How does a binder grip a surface where small, nonpolar side chains lie among charged ones? Alanine and glycine offer little to hold, while glutamate and arginine are costly to pull out of water without a polar partner. That is the problem at this largely helical site on an ester cyclase from an Acidobacteriota bacterium, and the binder facing it is a 116-residue nanobody. Nothing here is measured in a lab: the structures are computed, and each effect is judged from the predicted interface.

Target sequence: MTRELIIQGLAEHQAGFLARSPEALTATHAPNGTFESPAHGLVTGRPAILEVYQYWYKAFPDFSLHWGSAVIEAPRAAVFWKFEGTTTGPFFGEVRPGTPIRMSGAAEYTFGDEGILSVRHIFDFSAVLVSAGVLKIKPA

Starting nanobody: EVQLVESGGGLVQPGRSLTLSCAASGFDVDYYHMGWYRQAPGKQRELVAAILADITKYADSVKGRFTISRDNAKNSIYLQMNSLRPEDTALYYCAAKRPFSNVTYWGQGTQVTVSS

Backbone model:
Amino acid sequence: MTRELIIQGLAEHQAGFLARSPEALTATHAPNGTFESPAHGLVTGRPAILEVYQYWYKAFPDFSLHWGSAVIEAPRAAVFWKFEGTTTGPFFGEVRPGTPIRMSGAAEYTFGDEGILSVRHIFDFSAVLVSAGVLKIKPA
Amino acid sequence: EVQLVESGGGLVQPGRSLTLSCAASGFDVDYYHMGWYRQAPGKQRELVAAILADITKYADSVKGRFTISRDNAKNSIYLQMNSLRPEDTALYYCAAKRPFSNVTYWGQGTQVTVSS
């Protein structure tokens, strides 16, 4: 897996976010690929990965996820992304509807000949749940 | 083994319609960049339309006239060509490429001739 193919493939994956398409996002994952995040734990295979993207777009139909340049050391890459979305549907509980959510995170990718072999997202999931009104922080 | 088999080409009069089909085997069409390319004699091969999942792209010269579509149950893609013009005359190829790859699989082509 070359740096040039990784650049091209990340652009294809980012196009899936621009189109807000769970199906286009899933197509860039390898058939046996893994998706890991604080929200869903470890998820394996395209059908399960598709459900992850569908869940997020159902909760935040307008969400965007974007990053600048990637840090690439083939066959791996890391991106530092920004998420923006508005709470609309349930998200690990009942949300405070119409609430703008902004957060930053990172994703670590490993690539193979069949696509994204693994992705691991790192972000403050508790902060998202608090902002969405699903979880509350005890007063100090 | 990846195979792509085009069909539906032929001779048609200007202004008429034609539907091209591409049957794929050895992979699932919904996980590949699928596309239609064409090559007229003495010209370079050019993209006509592309599809990945629900995202489509068209050459400017065919926008509004041609529609690419996919049928996952038949593992096939189609090109609906409306309002055909003599300049659409070409050998039309089905193409497939995985994301994260620069290897393109090609069909044998189907001839479309638009002439009075």

Residues are numbered sequentially along each chain, without an antibody numbering scheme. Every substitution is in the nanobody, whose binding loops are CDR1, CDR2 and CDR3. Each mutant is built from and compared with the baseline, meaning the best design so far.

## Pro99 to Lys

Pro99, in CDR3, rests against the target's Thr28. Relative to the baseline, the Lys mutant is predicted to bind far worse, and it is set aside. The prediction finds no reliable way to dock it. Proline is compact and restrains the backbone, so a long, charged replacement may spoil both the fit and the loop's shape.

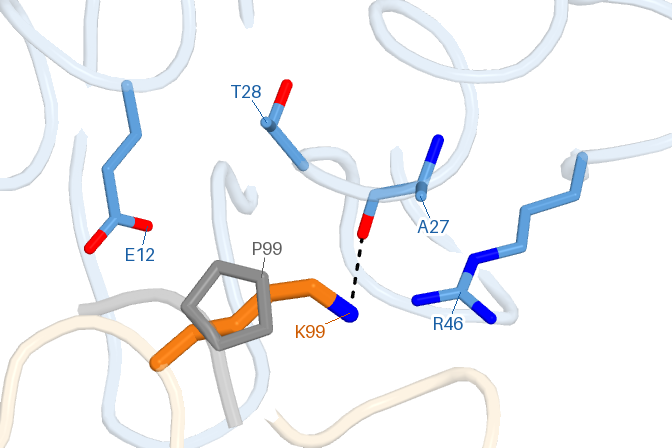
Pro99 to Lys, with the old side chain in gray, the new one in orange, and target residues Glu12, Ala27, Thr28 and Arg46 in blue. Throughout, dashed lines are the polar contacts of just the one model drawn; the description keeps to bonds found in a majority of the models.

## Asn102 to Asp

Asn102, also in CDR3, only grazes the target's Leu5. With Asp there, the predicted verdict is worsened binding, so the baseline stands. The mutant's placement is uncertain, and so faint an original contact does little to explain the loss.

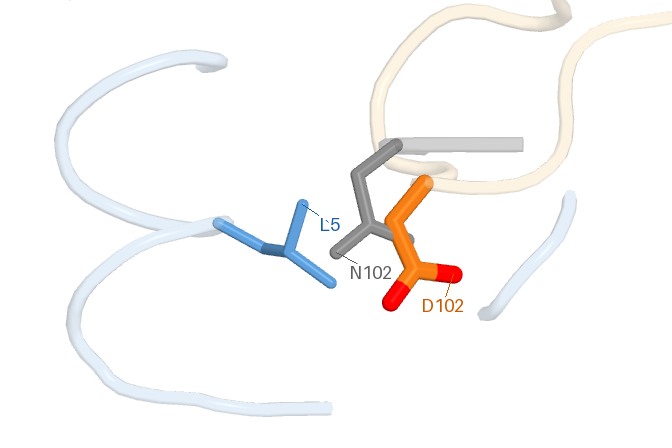
Asn102 to Asp, beside the target's Leu5.

## Tyr31 to Thr and Ala53 to Asp

Tyr31 in CDR1 lies against the target's Ala27 and Arg46, while Ala53 in CDR2 meets its Glu23 and Ala24. In this binder, Thr31 and Asp53 together sharply reduce predicted binding, and neither is kept. No dependable complex emerges. Losing the aromatic ring could hurt, as could putting an acid beside Glu23, but this mutant cannot separate the two.

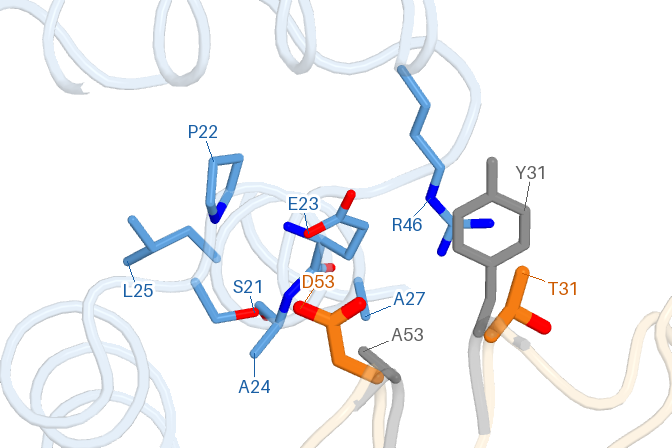
Tyr31 to Thr and Ala53 to Asp, laid onto the earlier design's pose near target residues Glu23, Ala24, Ala27 and Arg46.

## Phe100 to Tyr

Phe100 in CDR3 nestles among the target's Gly9, Thr28, Phe111, Gly115 and Ile116. Tyr is predicted to make the nanobody a much poorer binder, so Phe stays. The mutant has no trustworthy docked position. Its only addition is a hydroxyl, which may find neither room nor a hydrogen-bond partner in this mostly nonpolar pocket.

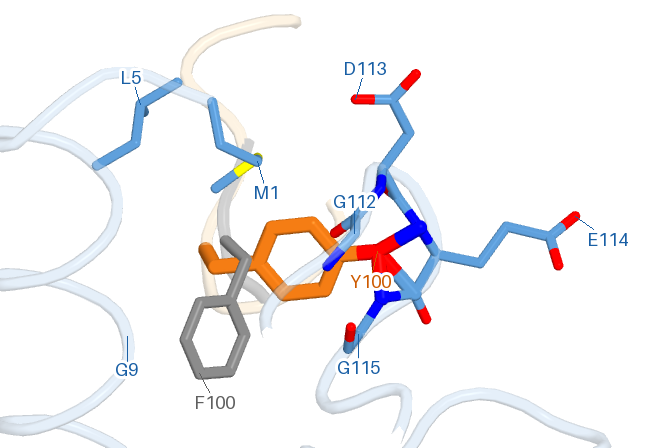
Phe100 to Tyr, with target residues including Met1, Leu5, Gly9 and Gly115.

## Asp54 to Ser

Asp54 in CDR2 hydrogen-bonds to the target's Ser21 but sits near the like charge of its Glu23. Ser is expected to weaken binding, and Asp is retained. The new contacts cannot be read with confidence. Perhaps the shorter side chain reaches Ser21 poorly, which would cost more than removing the repulsion saves.

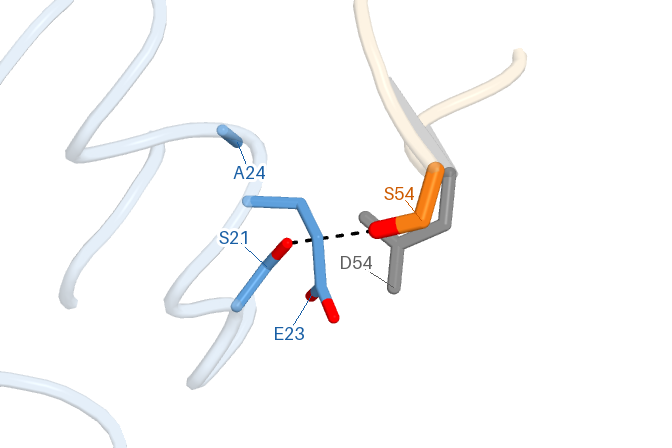
Asp54 to Ser, near the target's Ser21, Glu23 and Ala24.

## Asn102 to Thr

Here Thr replaces Asn102, at the fringe of the target's Leu5. For predicted binding, the substitution is highly detrimental, and it is dropped. The nanobody's position becomes unclear. Thr branches close to the backbone and might distort CDR3, though the contacts offer no explanation.

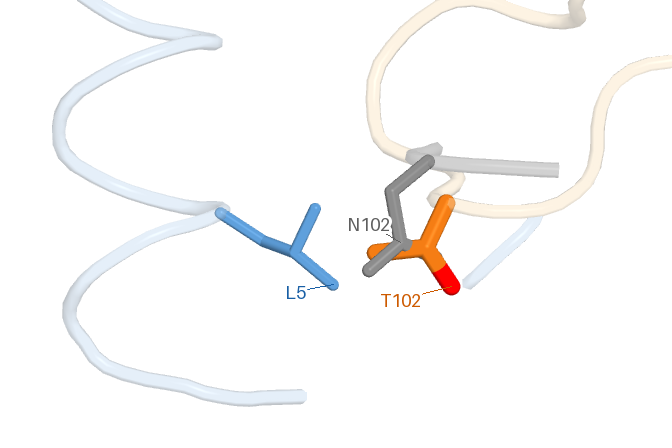
Asn102 to Thr, next to the target's Leu5.

## Lys97 to His

Lys97 in CDR3 makes glancing contact with the target's Gln8 and Glu12. Relative to the baseline, the His mutant is expected to bind far worse, so Lys remains. No convincing arrangement is found for it. His is shorter and mostly uncharged at neutral pH, which suggests that a positive charge reaching toward Glu12 matters even without close contact.

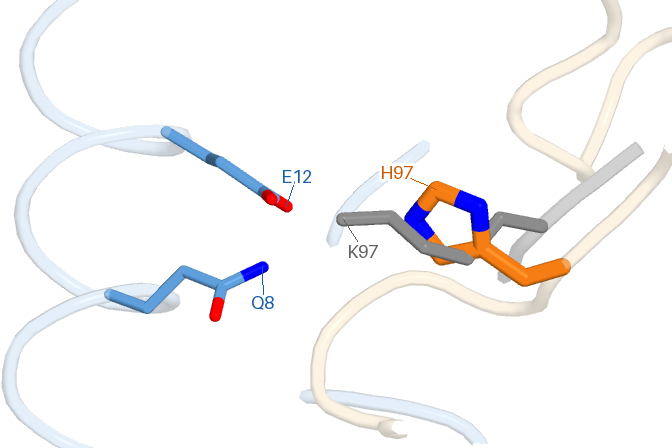
Lys97 to His, with the target's Gln8 and Glu12.

## Phe100 to Met and Asn102 to Trp

This pair alters both Phe100, in the pocket by the target's Gly9 and Phe111, and Asn102, which skims its Leu5. The computed verdict is greatly worsened binding, and both substitutions are discarded. The complex is too uncertain to interpret. The missing ring at 100, the added bulk at 102, or both could be responsible.

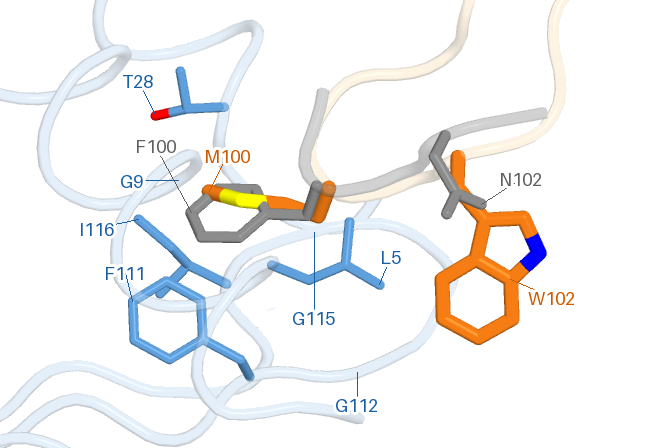
Phe100 to Met and Asn102 to Trp, among target residues including Leu5, Gly9, Phe111 and Ile116.

## Ile55 to Val

Ile55 in CDR2 leans on the target's Ala19 and Ala24. In this binder, Val boosts predicted binding, and the mutant becomes the baseline. Val55 keeps the same alanine contacts with one carbon fewer. Elsewhere, the target's Glu12 gains a salt bridge to the binder's Lys97 and a hydrogen bond to the backbone of its Phe100. The smaller side chain may let the nanobody settle in a way that suits CDR3.

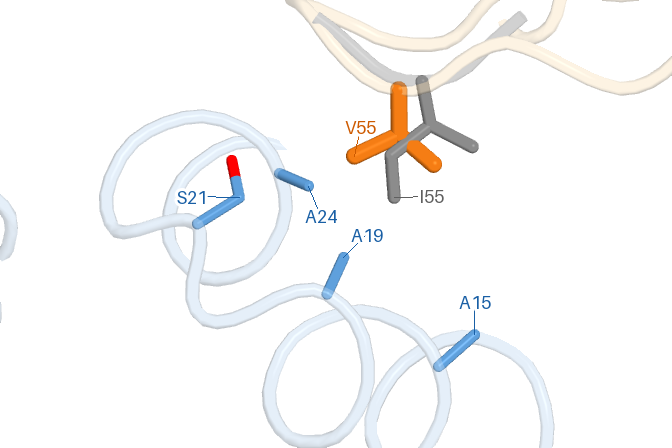
Ile55 to Val, near the target's Ala15, Ala19, Ser21 and Ala24.

## Asp30 to Ala and Phe100 to Arg

Asp30 in CDR1 just brushes the target's Ala27. Phe100 fills its pocket, now also touching the target's Met1. Ala30 with Arg100 is predicted to leave a much poorer binder, so the baseline holds. No binding mode can be assigned reliably. Burying a charge among nonpolar groups is a plausible cause, although neither substitution is tested alone.

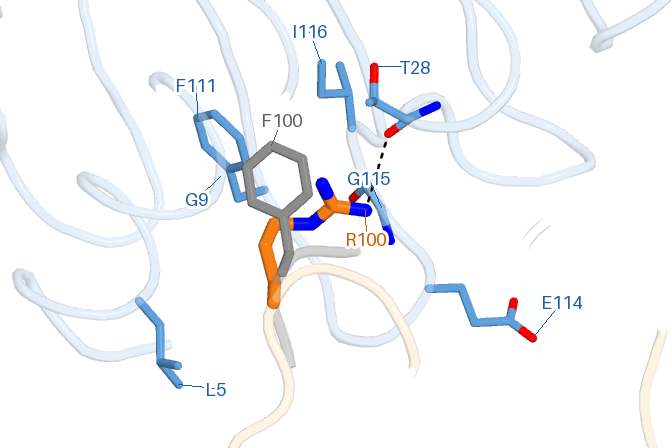
Phe100 to Arg, with target residues including Gly9, Thr28, Phe111 and Ile116.

## Asp30 to Asn

Asp30, with its light touch on the target's Ala27, now becomes the similarly sized Asn. The prediction is that this strengthens binding, and Asn30 joins Val55 in the baseline. The contact stays marginal, so it does not explain the gain. One possibility is that shedding a negative charge helps near a site with several acidic residues.

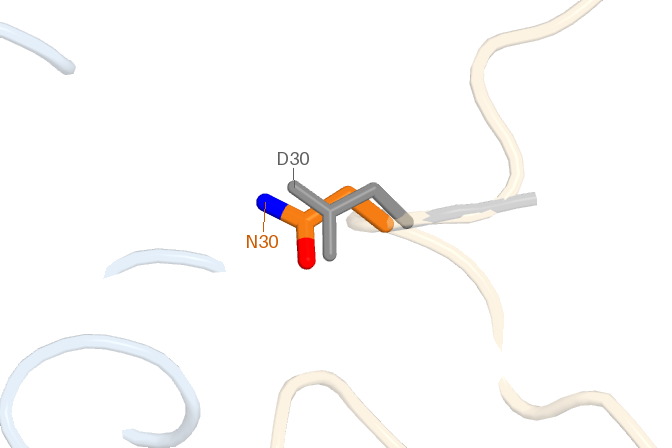
Asp30 to Asn, with no target residue close enough to be drawn.

## Phe100 to Trp

Phe100 holds its ring against the target's Gly9, Thr28, Phe111, Gly115 and Ile116, while its backbone bonds to Glu12. Trp is strongly detrimental to modelled binding and is not adopted. The prediction cannot seat this mutant with any certainty. Trp is aromatic too, but its fused rings are probably too large for the space.

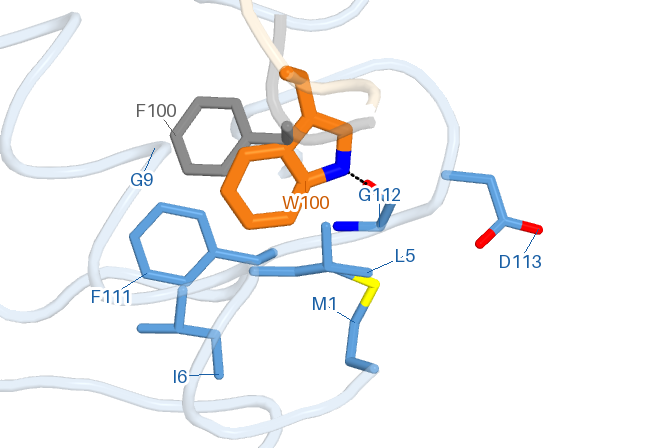
Phe100 to Trp, with target residues including Met1, Ile6, Gly9 and Phe111.

## Lys97 to Arg and Asn102 to Asp

In this baseline, Lys97 forms a salt bridge with the target's Glu12, and Asn102 sits against its Leu5. The mutant with Arg97 and Asp102 is predicted to bind better, and both substitutions carry forward. The salt bridge and the Leu5 contact persist, although the backbone of the binder's Phe100 loses its bond to Glu12.

Arg's broad, charged tip may pair better with the carboxylate. Asp102 alone was unfavorable earlier, which makes it tempting to credit Arg97, but the baseline has changed since then and the gain can only be assigned to the pair.

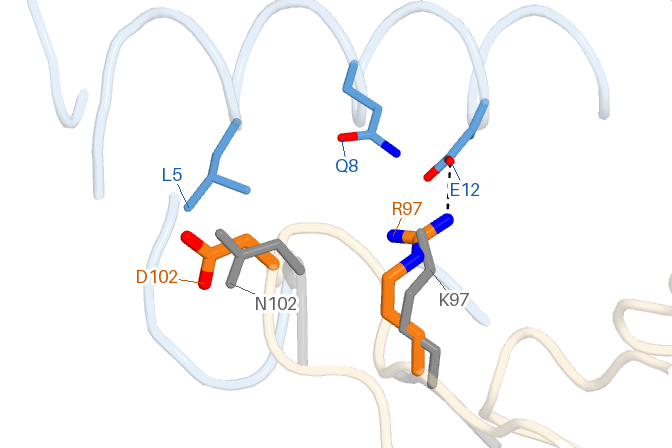
Lys97 to Arg and Asn102 to Asp, with the target's Leu5, Gln8 and Glu12.

## Tyr31 to Asp and Phe100 to Met

Tyr31 covers the target's Ala27 and Arg46, and Phe100 now contacts its Ile6, Gly9, Phe111, Gly115 and Ile116. For Asp31 with Met100, the predicted verdict is much worse binding, and the baseline is unchanged. Asp31 trades the ring's packing for a salt bridge with Arg46. Met100 stays in the pocket, touching the target's Met1 instead of Ile6. Either lost ring could account for the decline.

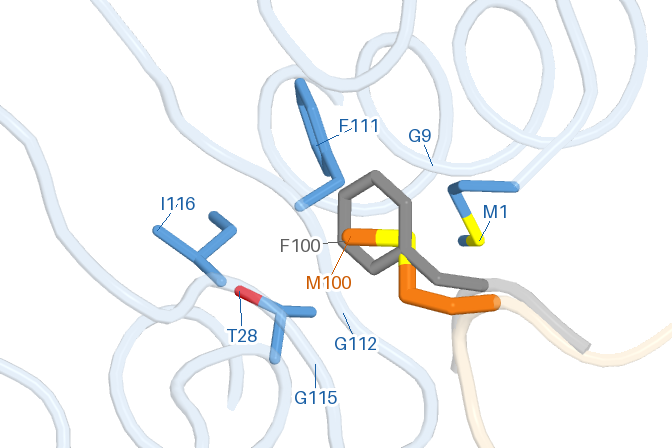
Phe100 to Met, among target residues including Met1, Gly9, Phe111 and Ile116.

## Tyr31 to Asp and Arg97 to Tyr

Tyr31, lying on the target's Ala27 and Arg46, is now changed along with Arg97, the partner of its Glu12. In this binder, Asp31 and Tyr97 greatly reduce computed binding, and neither is kept.

Asp31 touches Arg46 and forms a salt bridge with it, but Tyr97 scarcely reaches Glu12. The binder's Arg98 shifts its hydrogen bond from the backbone of the target's Asp113 to that of Glu114, and comes near the like charge of Arg46. The new salt bridge apparently cannot offset these combined disruptions.

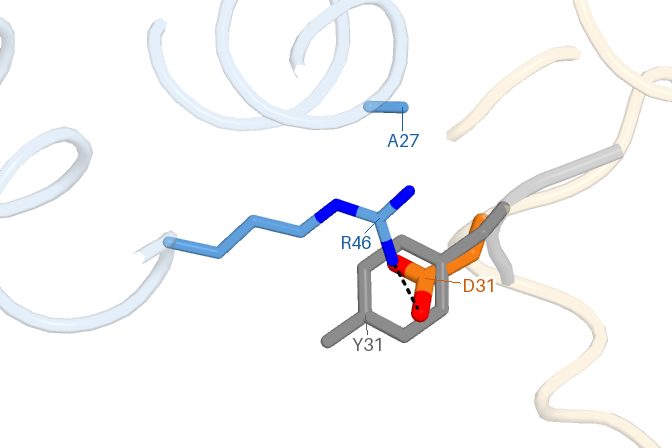
Tyr31 to Asp, beside the target's Ala27 and Arg46.

## Ala53 to Arg

Ala53 tucks its methyl group against the target's Glu23 and Ala24. Arg is predicted to make a far poorer binder, so Ala stays. No credible docking results. Although Arg could in principle pair with Glu23, there may be too little room, a reading that also fits the earlier mutant containing Asp53.

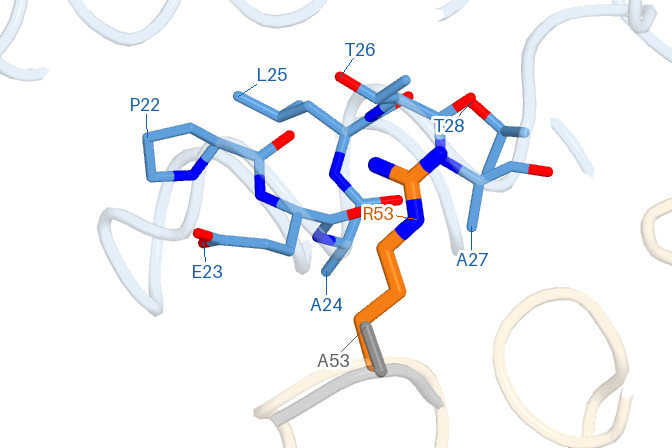
Ala53 to Arg, laid onto the earlier design's pose near target residues including Glu23, Ala24 and Ala27.

## Arg98 to Ser

Arg98 in CDR3 hydrogen-bonds to the backbone of the target's Asp113. Ser is expected to weaken binding severely and is set aside. Where this mutant would sit is unresolved. Ser can form hydrogen bonds, but it is probably too short to span this gap, and it gives up a positive charge beside an acidic loop.

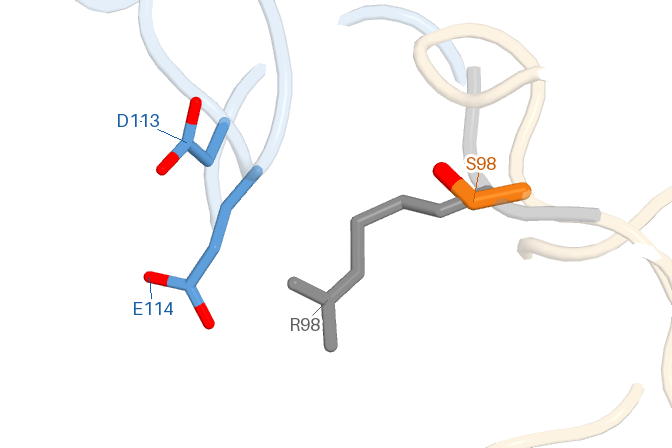
Arg98 to Ser, near the target's Asp113 and Glu114.

## Phe100 to Leu

Leu replaces the ring that contacts the target's Ile6, Gly9, Phe111, Gly115 and Ile116. For predicted binding this is detrimental, and Phe100 remains. Leu100 still occupies the pocket, gaining contact with the target's Thr28 and a backbone hydrogen bond to its Glu12, but it loses Ile6 and Ile116. It seems to have suitable chemistry without enough reach.

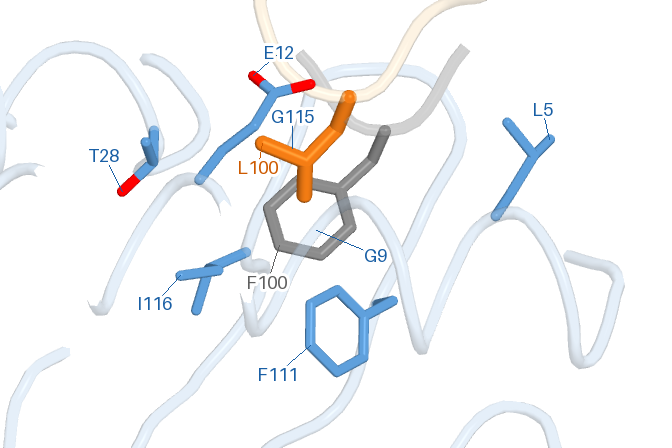
Phe100 to Leu, with target residues including Gly9, Glu12, Thr28 and Phe111.

## What this target wants

The best design overall combines Asp30 to Asn, Ile55 to Val, Lys97 to Arg and Asn102 to Asp. It is predicted to bind far better than the start, with a confidently modelled interface.

Final nanobody: EVQLVESGGGLVQPGRSLTLSCAASGFDVNYYHMGWYRQAPGKQRELVAAILADVTKYADSVKGRFTISRDNAKNSIYLQMNSLRPEDTALYYCAARRPFSDVTYWGQGTQVTVSS

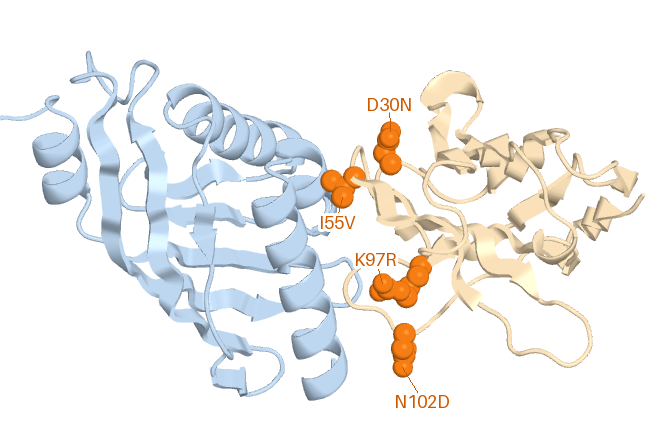
The whole final complex, with the target in pale blue, the binder in pale orange, and side chains that differ from the start as orange spheres.

The predictions favor a CDR3 that sets Phe100 into the pocket around the target's Gly9, Phe111 and Ile116. Nearby, they favor long, positive side chains on the binder: Arg97 for the target's Glu12, and Arg98 for the backbone of its Asp113. Compact Pro99 suits the target's Thr28, while the preference at binder position 102 may depend on its surroundings.

In CDR2, the favored arrangement is small, nonpolar Ala53 and Val55 against the target's alanines, with Asp54 bonding to its Ser21. In CDR1, it is neutral Asn30 and aromatic Tyr31, though Tyr31 is only ever changed alongside another residue. The binder's His33 and Leu52 also contact the target, at Glu12 and Ala27 respectively, but go untested.

The predictions argue against a larger, more polar or nonaromatic residue at binder position 100, bulk at 53, and loss of positive charge at 97 or 98. They also give no support to trading the Tyr31 ring for a salt bridge with the target's Arg46.